# Minibinder substitutions against RuvC

The target was the bacterial crossover junction endodeoxyribonuclease RuvC.

Target sequence: MRILGIDPGSLITGYGIVDGGGGKLVHVCDGSIATDSKKPIHERLGMIFDFLQVVLIDYIPDAVAIEDIFLAKNVKSAIMLGHARGVAILCAAKAGIPVFEYTPAKVKQSVVGYGNATKEQVQKMIKTLLKMPVVPKKDASDALAVAICHMHHYRHQTLVSRFTRYK

Starting binder sequence: MSMIERIEAQGRRDLRRLRQMALRNKLAEIERGELSSRTIRRTLQIFANMGFPSVGALIEELRRAQ

Here is the predicted structure of the unmutated complex.
Amino acid sequence: MRILGIDPGSLITGYGIVDGGGGKLVHVCDGSIATDSKKPIHERLGMIFDFLQVVLIDYIPDAVAIEDIFLAKNVKSAIMLGHARGVAILCAAKAGIPVFEYTPAKVKQSVVGYGNATKEQVQKMIKTLLKMPVVPKKDASDALAVAICHMHHYRHQTLVSRFTRYK
Amino acid sequence: MSMIERIEAQGRRDLRRLRQMALRNKLAEIERGELSSRTIRRTLQIFANMGFPSVGALIEELRRAQ
């Protein structure tokens, strides 16, 4: 099971890929794309789409995981995040890859064990869980976190399915 | 082609080249036998969903694009 996590943003979009083969959690890659803030929104969104398409081709994930929109302090920030998020979802959909959404609290609970963890606690736990040499950058860490969250959800659903089938 | 589309095309050319390179590299992995049969089937399904219904169609597209 290979999962692509996405942390959408109109300026910087983070991505991270984890494998779950053999009951292990394995880091495959992480990174981000930065767009030019001086470009019109349709150009920036197009760049995000094209870059994510390259990621999908390179890594062939089984699923895409995205964090749910958390209401921003202002409407303009929420709209901009929604644009980038919609593009990421569309890219996965056009490739025929299922998309799964998780709240920030669920992601934190899945990675650290409680829903009110700090960003720094999440970043440090990502390094530990994936056996990374350094703590990944914030956007890549957030992308890896949501991918790990989906991997845990997938394993739980598989376990429940086995028990219901045998009972 | 609209003026907006021409402006976008200028800014996206490097990403199109990266996409073509990624496609060529994935085909090479299949040809070298580096992928399991399951992974090959998933890869071909993803290509079909992207508009390449066969390996031959993808090879033809990449040949035109250089």

All structures and outcomes here were computed from models of the binding interface, not measured.

## 1. T43L

T43L left predicted binding about where it started. In binder helix 3, Thr43 rested against target Ile60, and leucine did the same, while binder Asn49 gained a contact with target Lys94. The more hydrophobic side chain brought no evident benefit, so the starting sequence remained the working design.

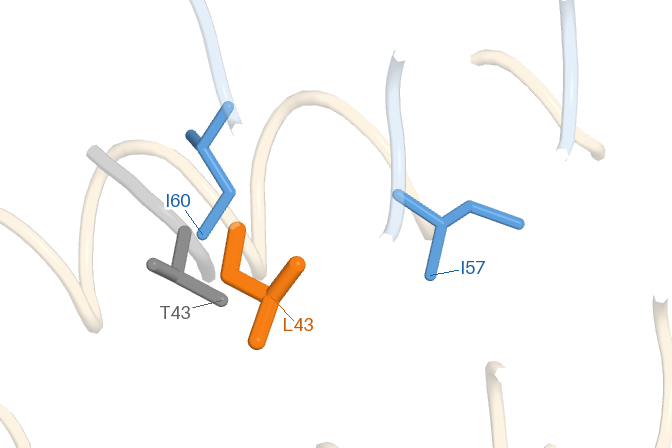
T43L beside target Ile57 and Ile60, with the old side chain in gray, the new one in orange and target residues in blue. These views use one predicted model apiece and draw its polar contacts as dashes; some don't hold up in repeat predictions, and the text doesn't count them.

## 2. L18P and N25R

With L18P and N25R, both in helix 2, the design ranked about level with the working design. Binder position 18 only grazed target Val54 before and after, while Arg25 formed a salt bridge with target Asp58 where Asn25 had lacked a steady partner.

The binder also shifted. Its Phe47 and Phe52 reached target Ile57 and its Met50 reached target Leu56, but its Leu15 left target Met47 and Asp50, and its Leu23 left Ile57. Gains and losses may have cancelled, and the pair was set aside.

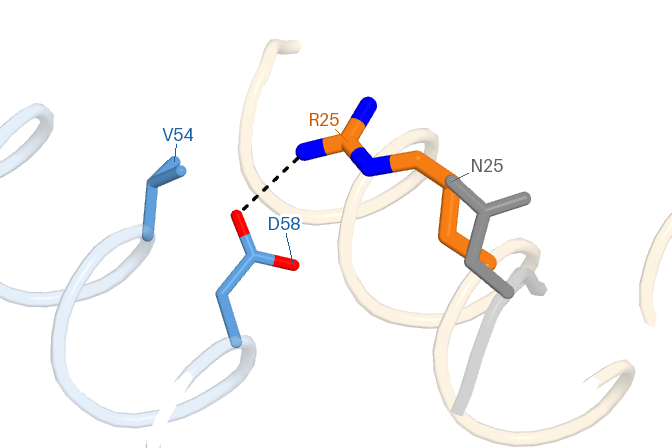
N25R with target Val54 and Asp58.

## 3. N25R

On its own, N25R made no appreciable difference to predicted affinity. Binder Arg25 again paired with target Asp58. An exposed salt bridge often does little more than repay the cost of taking its charges out of water, which may have been the case here. The working design kept Asn25.

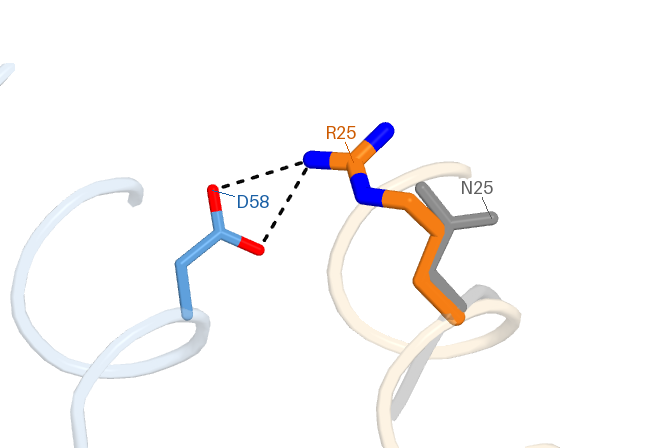
N25R next to target Asp58.

## 4. N49Y

Computed binding held steady with N49Y, which was not adopted. Asn49, in binder helix 3, had touched target Ala95 and hydrogen bonded to its backbone. Tyrosine gave up that bond and lay across target Lys94, Ala95 and Gly96, apparently an even trade of a polar contact for broader packing.

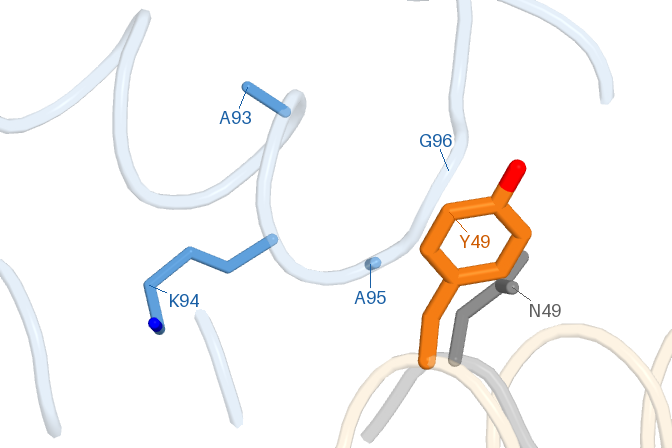
N49Y alongside target Ala93, Lys94, Ala95 and Gly96.

## 5. I4T, R19Y and K26F

The combination of I4T, R19Y and K26F came out behind in the prediction, and the binder could no longer be placed reliably. In the working design, Ile4 of helix 1 had no steady target contact. In helix 2, binder Arg19 hydrogen bonded to target Gln53 and leaned on Ile57, while binder Lys26 bonded to the backbone of target Asp58 and touched Ile60. Aromatic rings would probably struggle to reproduce the bonds of these flexible, charged side chains, but no single substitution could be blamed.

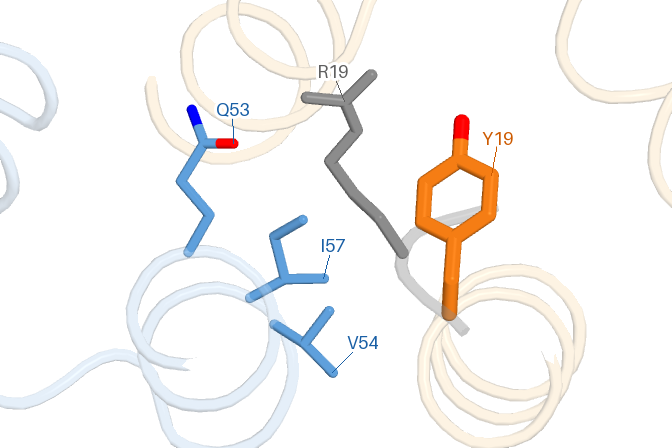
R19Y with target Gln53, Val54 and Ile57.

## 6. L18I and M50H

Together, L18I and M50H were predicted to impair binding. Binder Leu18 had only brushed target Val54, whereas Met50, in binder helix 3, had sat against target Gln53 and Ile57. A rigid, polar histidine may fit that surface less well than methionine. However, the model gave no dependable bound arrangement, and the two effects could not be separated.

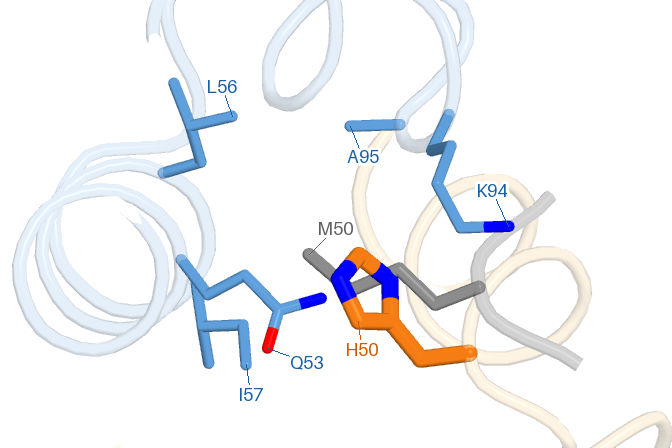
M50H among target Gln53, Leu56, Ile57, Lys94 and Ala95.

## 7. L18P

L18P alone ranked higher and became the working design. Like leucine, proline scarcely reached target Val54. The gain appeared in binder helix 1, where Ile4 now packed against target Tyr15, Phe51 and Val54. Proline restricts the backbone, and near the start of helix 2 it may have redirected the preceding segment. Any such effect depended on context, since L18P with N25R had produced neither these contacts nor an advantage.

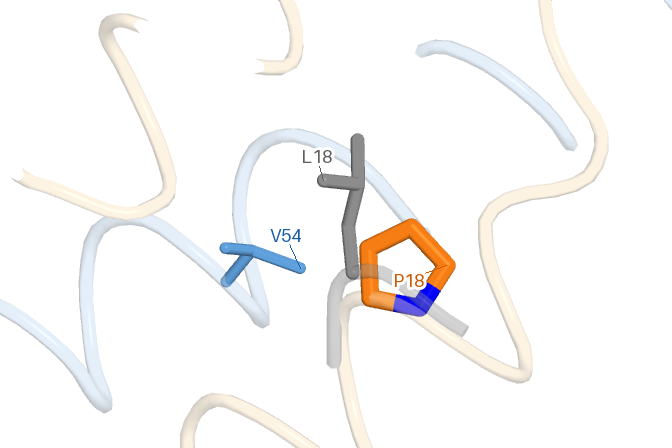
L18P near target Val54.

## 8. T43F and I46V

Predicted affinity decreased sharply with T43F and I46V, both in helix 3. Binder Thr43 and Ile46 had shared target Ile60, with Ile46 also touching target Ile97. Enlarging one side chain while trimming its neighbour may have spoiled the fit around Ile60, although the variant's placement was too uncertain to show this.

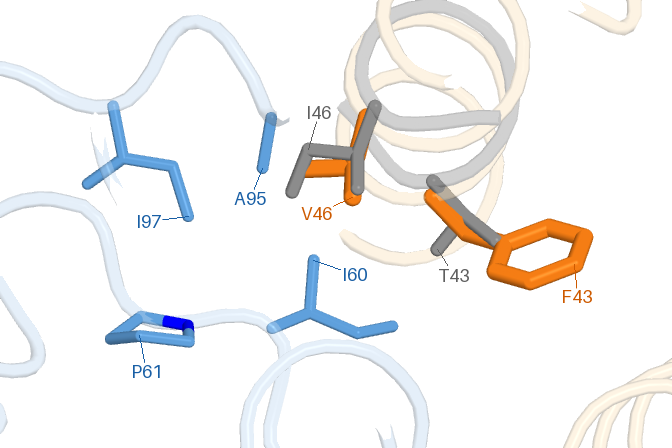
I46V and T43F with target Ile60, Pro61, Ala95 and Ile97.

## 9. E8A, R19S and M50Q

The design carrying E8A, R19S and M50Q ranked far lower and had no trustworthy position on the target. In the working design, Glu8 of helix 1 hydrogen bonded to target Tyr15. Binder Arg19 formed a salt bridge with target Asp50 and a hydrogen bond with Gln53, and binder Met50 covered target Leu56 and Ile57. Two shorter side chains and a more polar one plausibly weakened all these sites at once.

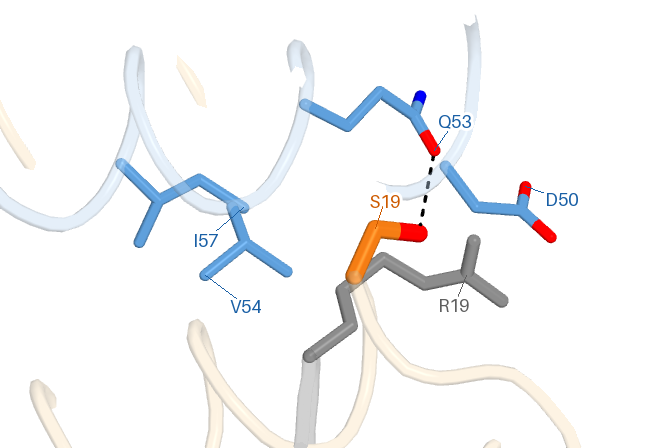
R19S facing target Asp50, Gln53, Val54 and Ile57.

## 10. L23I and N49S

Computed binding went down with L23I and N49S, and the bound orientation became uncertain. Leu23, in binder helix 2, had contacted target Ile57, and binder Asn49 had bonded to the backbone of target Ala95. Isoleucine branches closer to the backbone than leucine, while serine has less reach than asparagine and lacks the broad surface tyrosine had offered. Either change could have contributed.

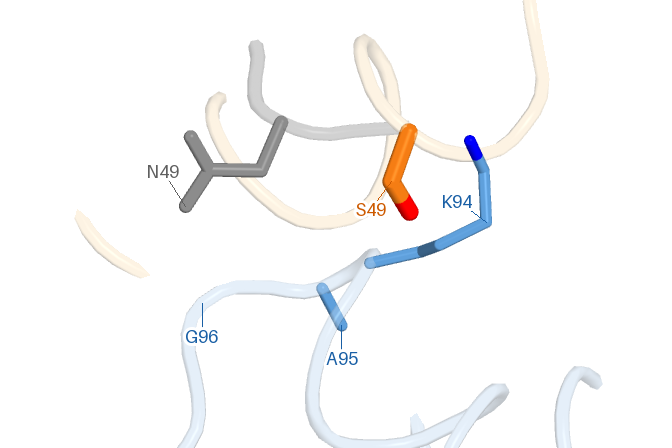
N49S beside target Lys94, Ala95 and Gly96.

## 11. M50G

M50G was predicted to impair binding severely. It removed the binder side chain that had lain on target Leu56 and Ile57, and no reliable complex emerged. As a lone substitution, it showed that Met50 mattered to the prediction, probably through hydrophobic packing, though glycine may also have loosened helix 3.

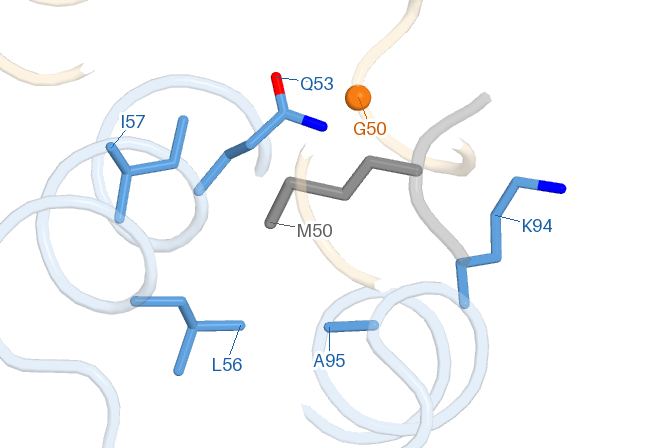
M50G with target Gln53, Leu56, Ile57, Lys94 and Ala95.

## 12. R19L and I46V

R19L with I46V came out ahead in the prediction, and both entered the working design. Binder Leu19 still touched target Gln53 but lost arginine's hydrogen bond, its salt bridge to target Asp50 and its contact with Ile57. Binder Val46 kept target Ile60 and released Ile97.

The binder moved as well. Its loop residue Arg16 took over the salt bridge to Asp50, its Arg42 settled against Ile60, and its Ile4 lost the contacts gained in design 7. The local losses did not explain the improvement, so the new seating may have been responsible. Valine was evidently acceptable here, which cast suspicion on T43F in design 8.

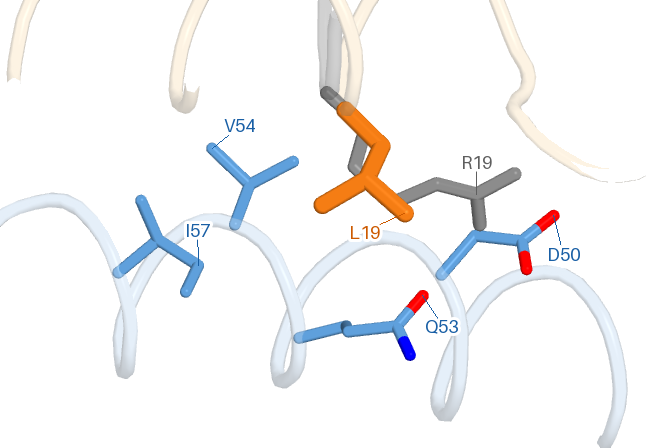
R19L opposite target Asp50, Gln53, Val54 and Ile57.

## 13. R16D, L19K and L44A

With R16D, L19K and L44A, predicted affinity increased greatly, and all three were carried forward. Binder Lys19 hydrogen bonded to target Gln53 and packed against both Gln53 and Ile57, a mixed surface suited to lysine's hydrocarbon stem and polar tip.

Position 44, in binder helix 3, had no steady target contact as leucine or alanine. Binder Asp16 replaced the salt bridge to target Asp50 with a nearby like charge, normally a penalty, and binder Asn49 lost contact with target Gly96. Lys19 offered the most visible explanation, but this design did not isolate its contribution.

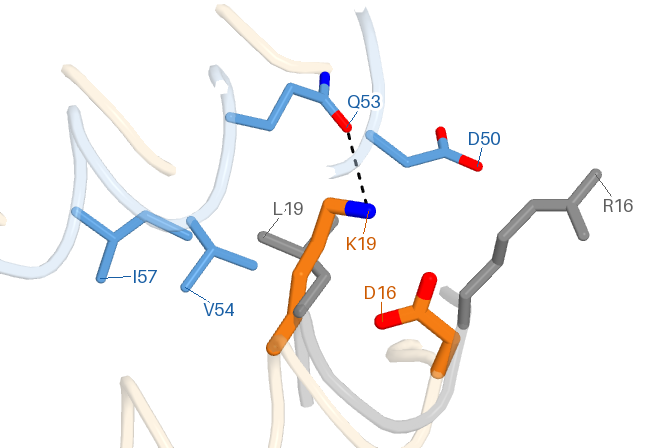
L19K and R16D with target Asp50, Gln53, Val54 and Ile57.

## 14. K19Q, K26M and R38E

K19Q, K26M and R38E put the design far behind in the prediction, with no convincing placement. Binder Lys19 had bonded to target Gln53, binder Lys26 to the backbone of target Asp58, and Arg38 of binder helix 3 had formed a salt bridge with target Asp62. Removing two positive charges and reversing another probably suited this acidic surface poorly.

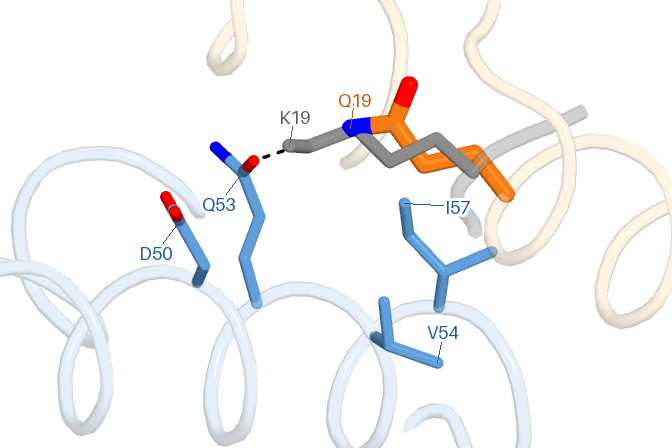
K19Q near target Asp50, Gln53, Val54 and Ile57.

## 15. K19R

K19R ranked lower than the working design. Binder Arg19 kept the hydrogen bond to target Gln53 and added a salt bridge to target Asp50, but no longer touched Ile57. In this setting, lysine's fit across Gln53 and Ile57 seemed to be worth more than the extra charge pair, and Lys19 stayed.

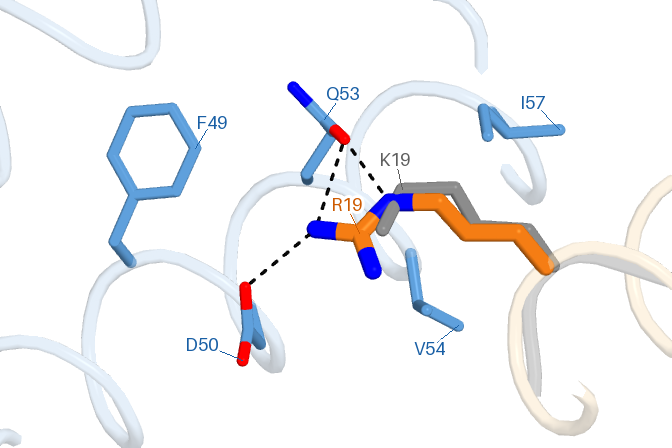
K19R with target Phe49, Asp50, Gln53, Val54 and Ile57.

## 16. T43Y

T43Y sent computed binding down steeply. Binder Tyr43 reached target Ile57 as well as Ile60, and binder Lys26 gained a contact with Ile60. However, binder Arg42 and Val46 both lost Ile60, and the salt bridge from binder Arg38 to target Asp62 broke. The ring appeared to crowd out its helix 3 neighbours, consistent with the result for the design containing T43F.

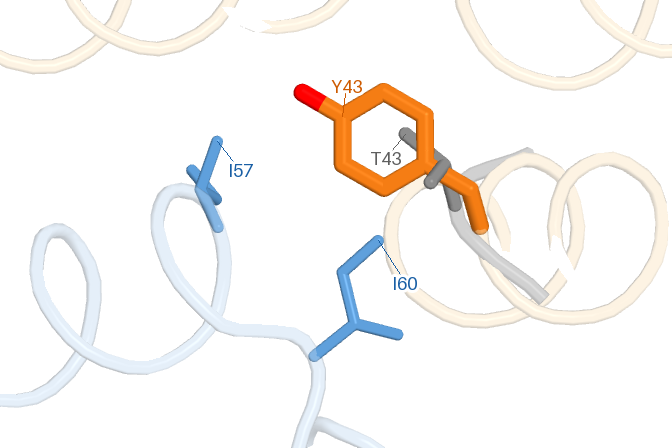
T43Y against target Ile57 and Ile60.

## 17. K26S, F47M and M50Q

Predicted affinity decreased greatly with K26S, F47M and M50Q, and the model could not settle on a bound position. Binder Lys26 had bonded to the backbone of target Asp58, and Phe47, in binder helix 3, had rested on target Ile57. Binder Met50 had nestled among target Gln53, Leu56, Ile57 and Ala95, its backbone bonded to that of target Lys94. Serine's short reach, the missing ring and glutamine's polarity could each have played a part.

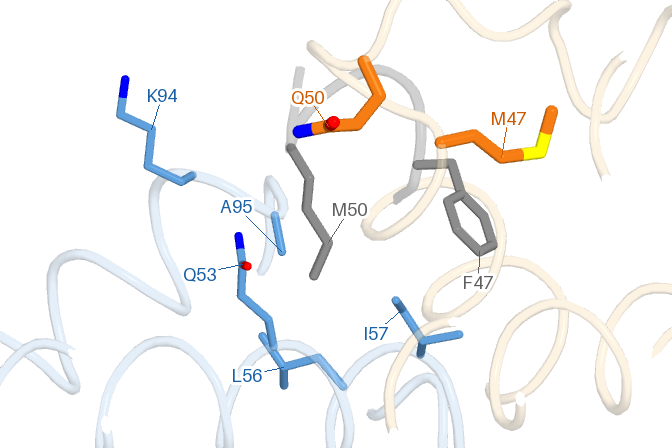
M50Q and F47M, laid onto the working design's pose, with target Gln53, Leu56, Ile57, Lys94 and Ala95.

## Resulting design

Design 13 was the best overall and ranked far above the start, with a confidently predicted interface. It differed from the starting binder by R16D, L18P, R19K, L44A and I46V.

Final binder sequence: MSMIERIEAQGRRDLDRPKQMALRNKLAEIERGELSSRTIRRTAQVFANMGFPSVGALIEELRRAQ

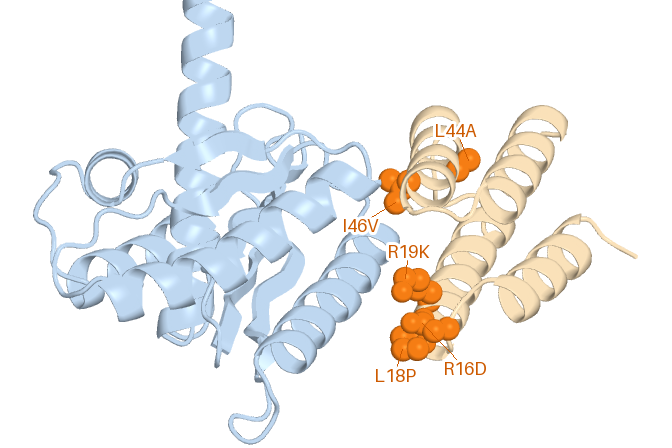
The whole final complex, with the target in pale blue, the binder in pale orange and side chains that differ from the start as orange spheres.

## What the predictions favored

The predictions favored close hydrophobic packing around target Leu56, Ile57 and Ile60. Binder Ala22, Phe47 and Met50 covered Ile57, with the flexible methionine also reaching Leu56. Modest side chains at binder positions 43 and 46 suited Ile60.

Around this patch, the preferred binder offered lysine at 19 to target Gln53, lysine at 26 to the backbone of target Asp58, arginines at 38 and 42 to target Asp62, and asparagine at 49 to the backbone of target Ala95. Of these, only Lys19 showed an advantage in a single substitution, and tyrosine did about as well at 49.

The changes to avoid were aromatic rings at binder position 43 and replacement of Met50. Designs that removed Lys26 also ranked lower, always with other substitutions present. Added salt bridges from binder positions 19 and 25 brought no predicted gain, so a new contact was best judged alongside the packing it displaced.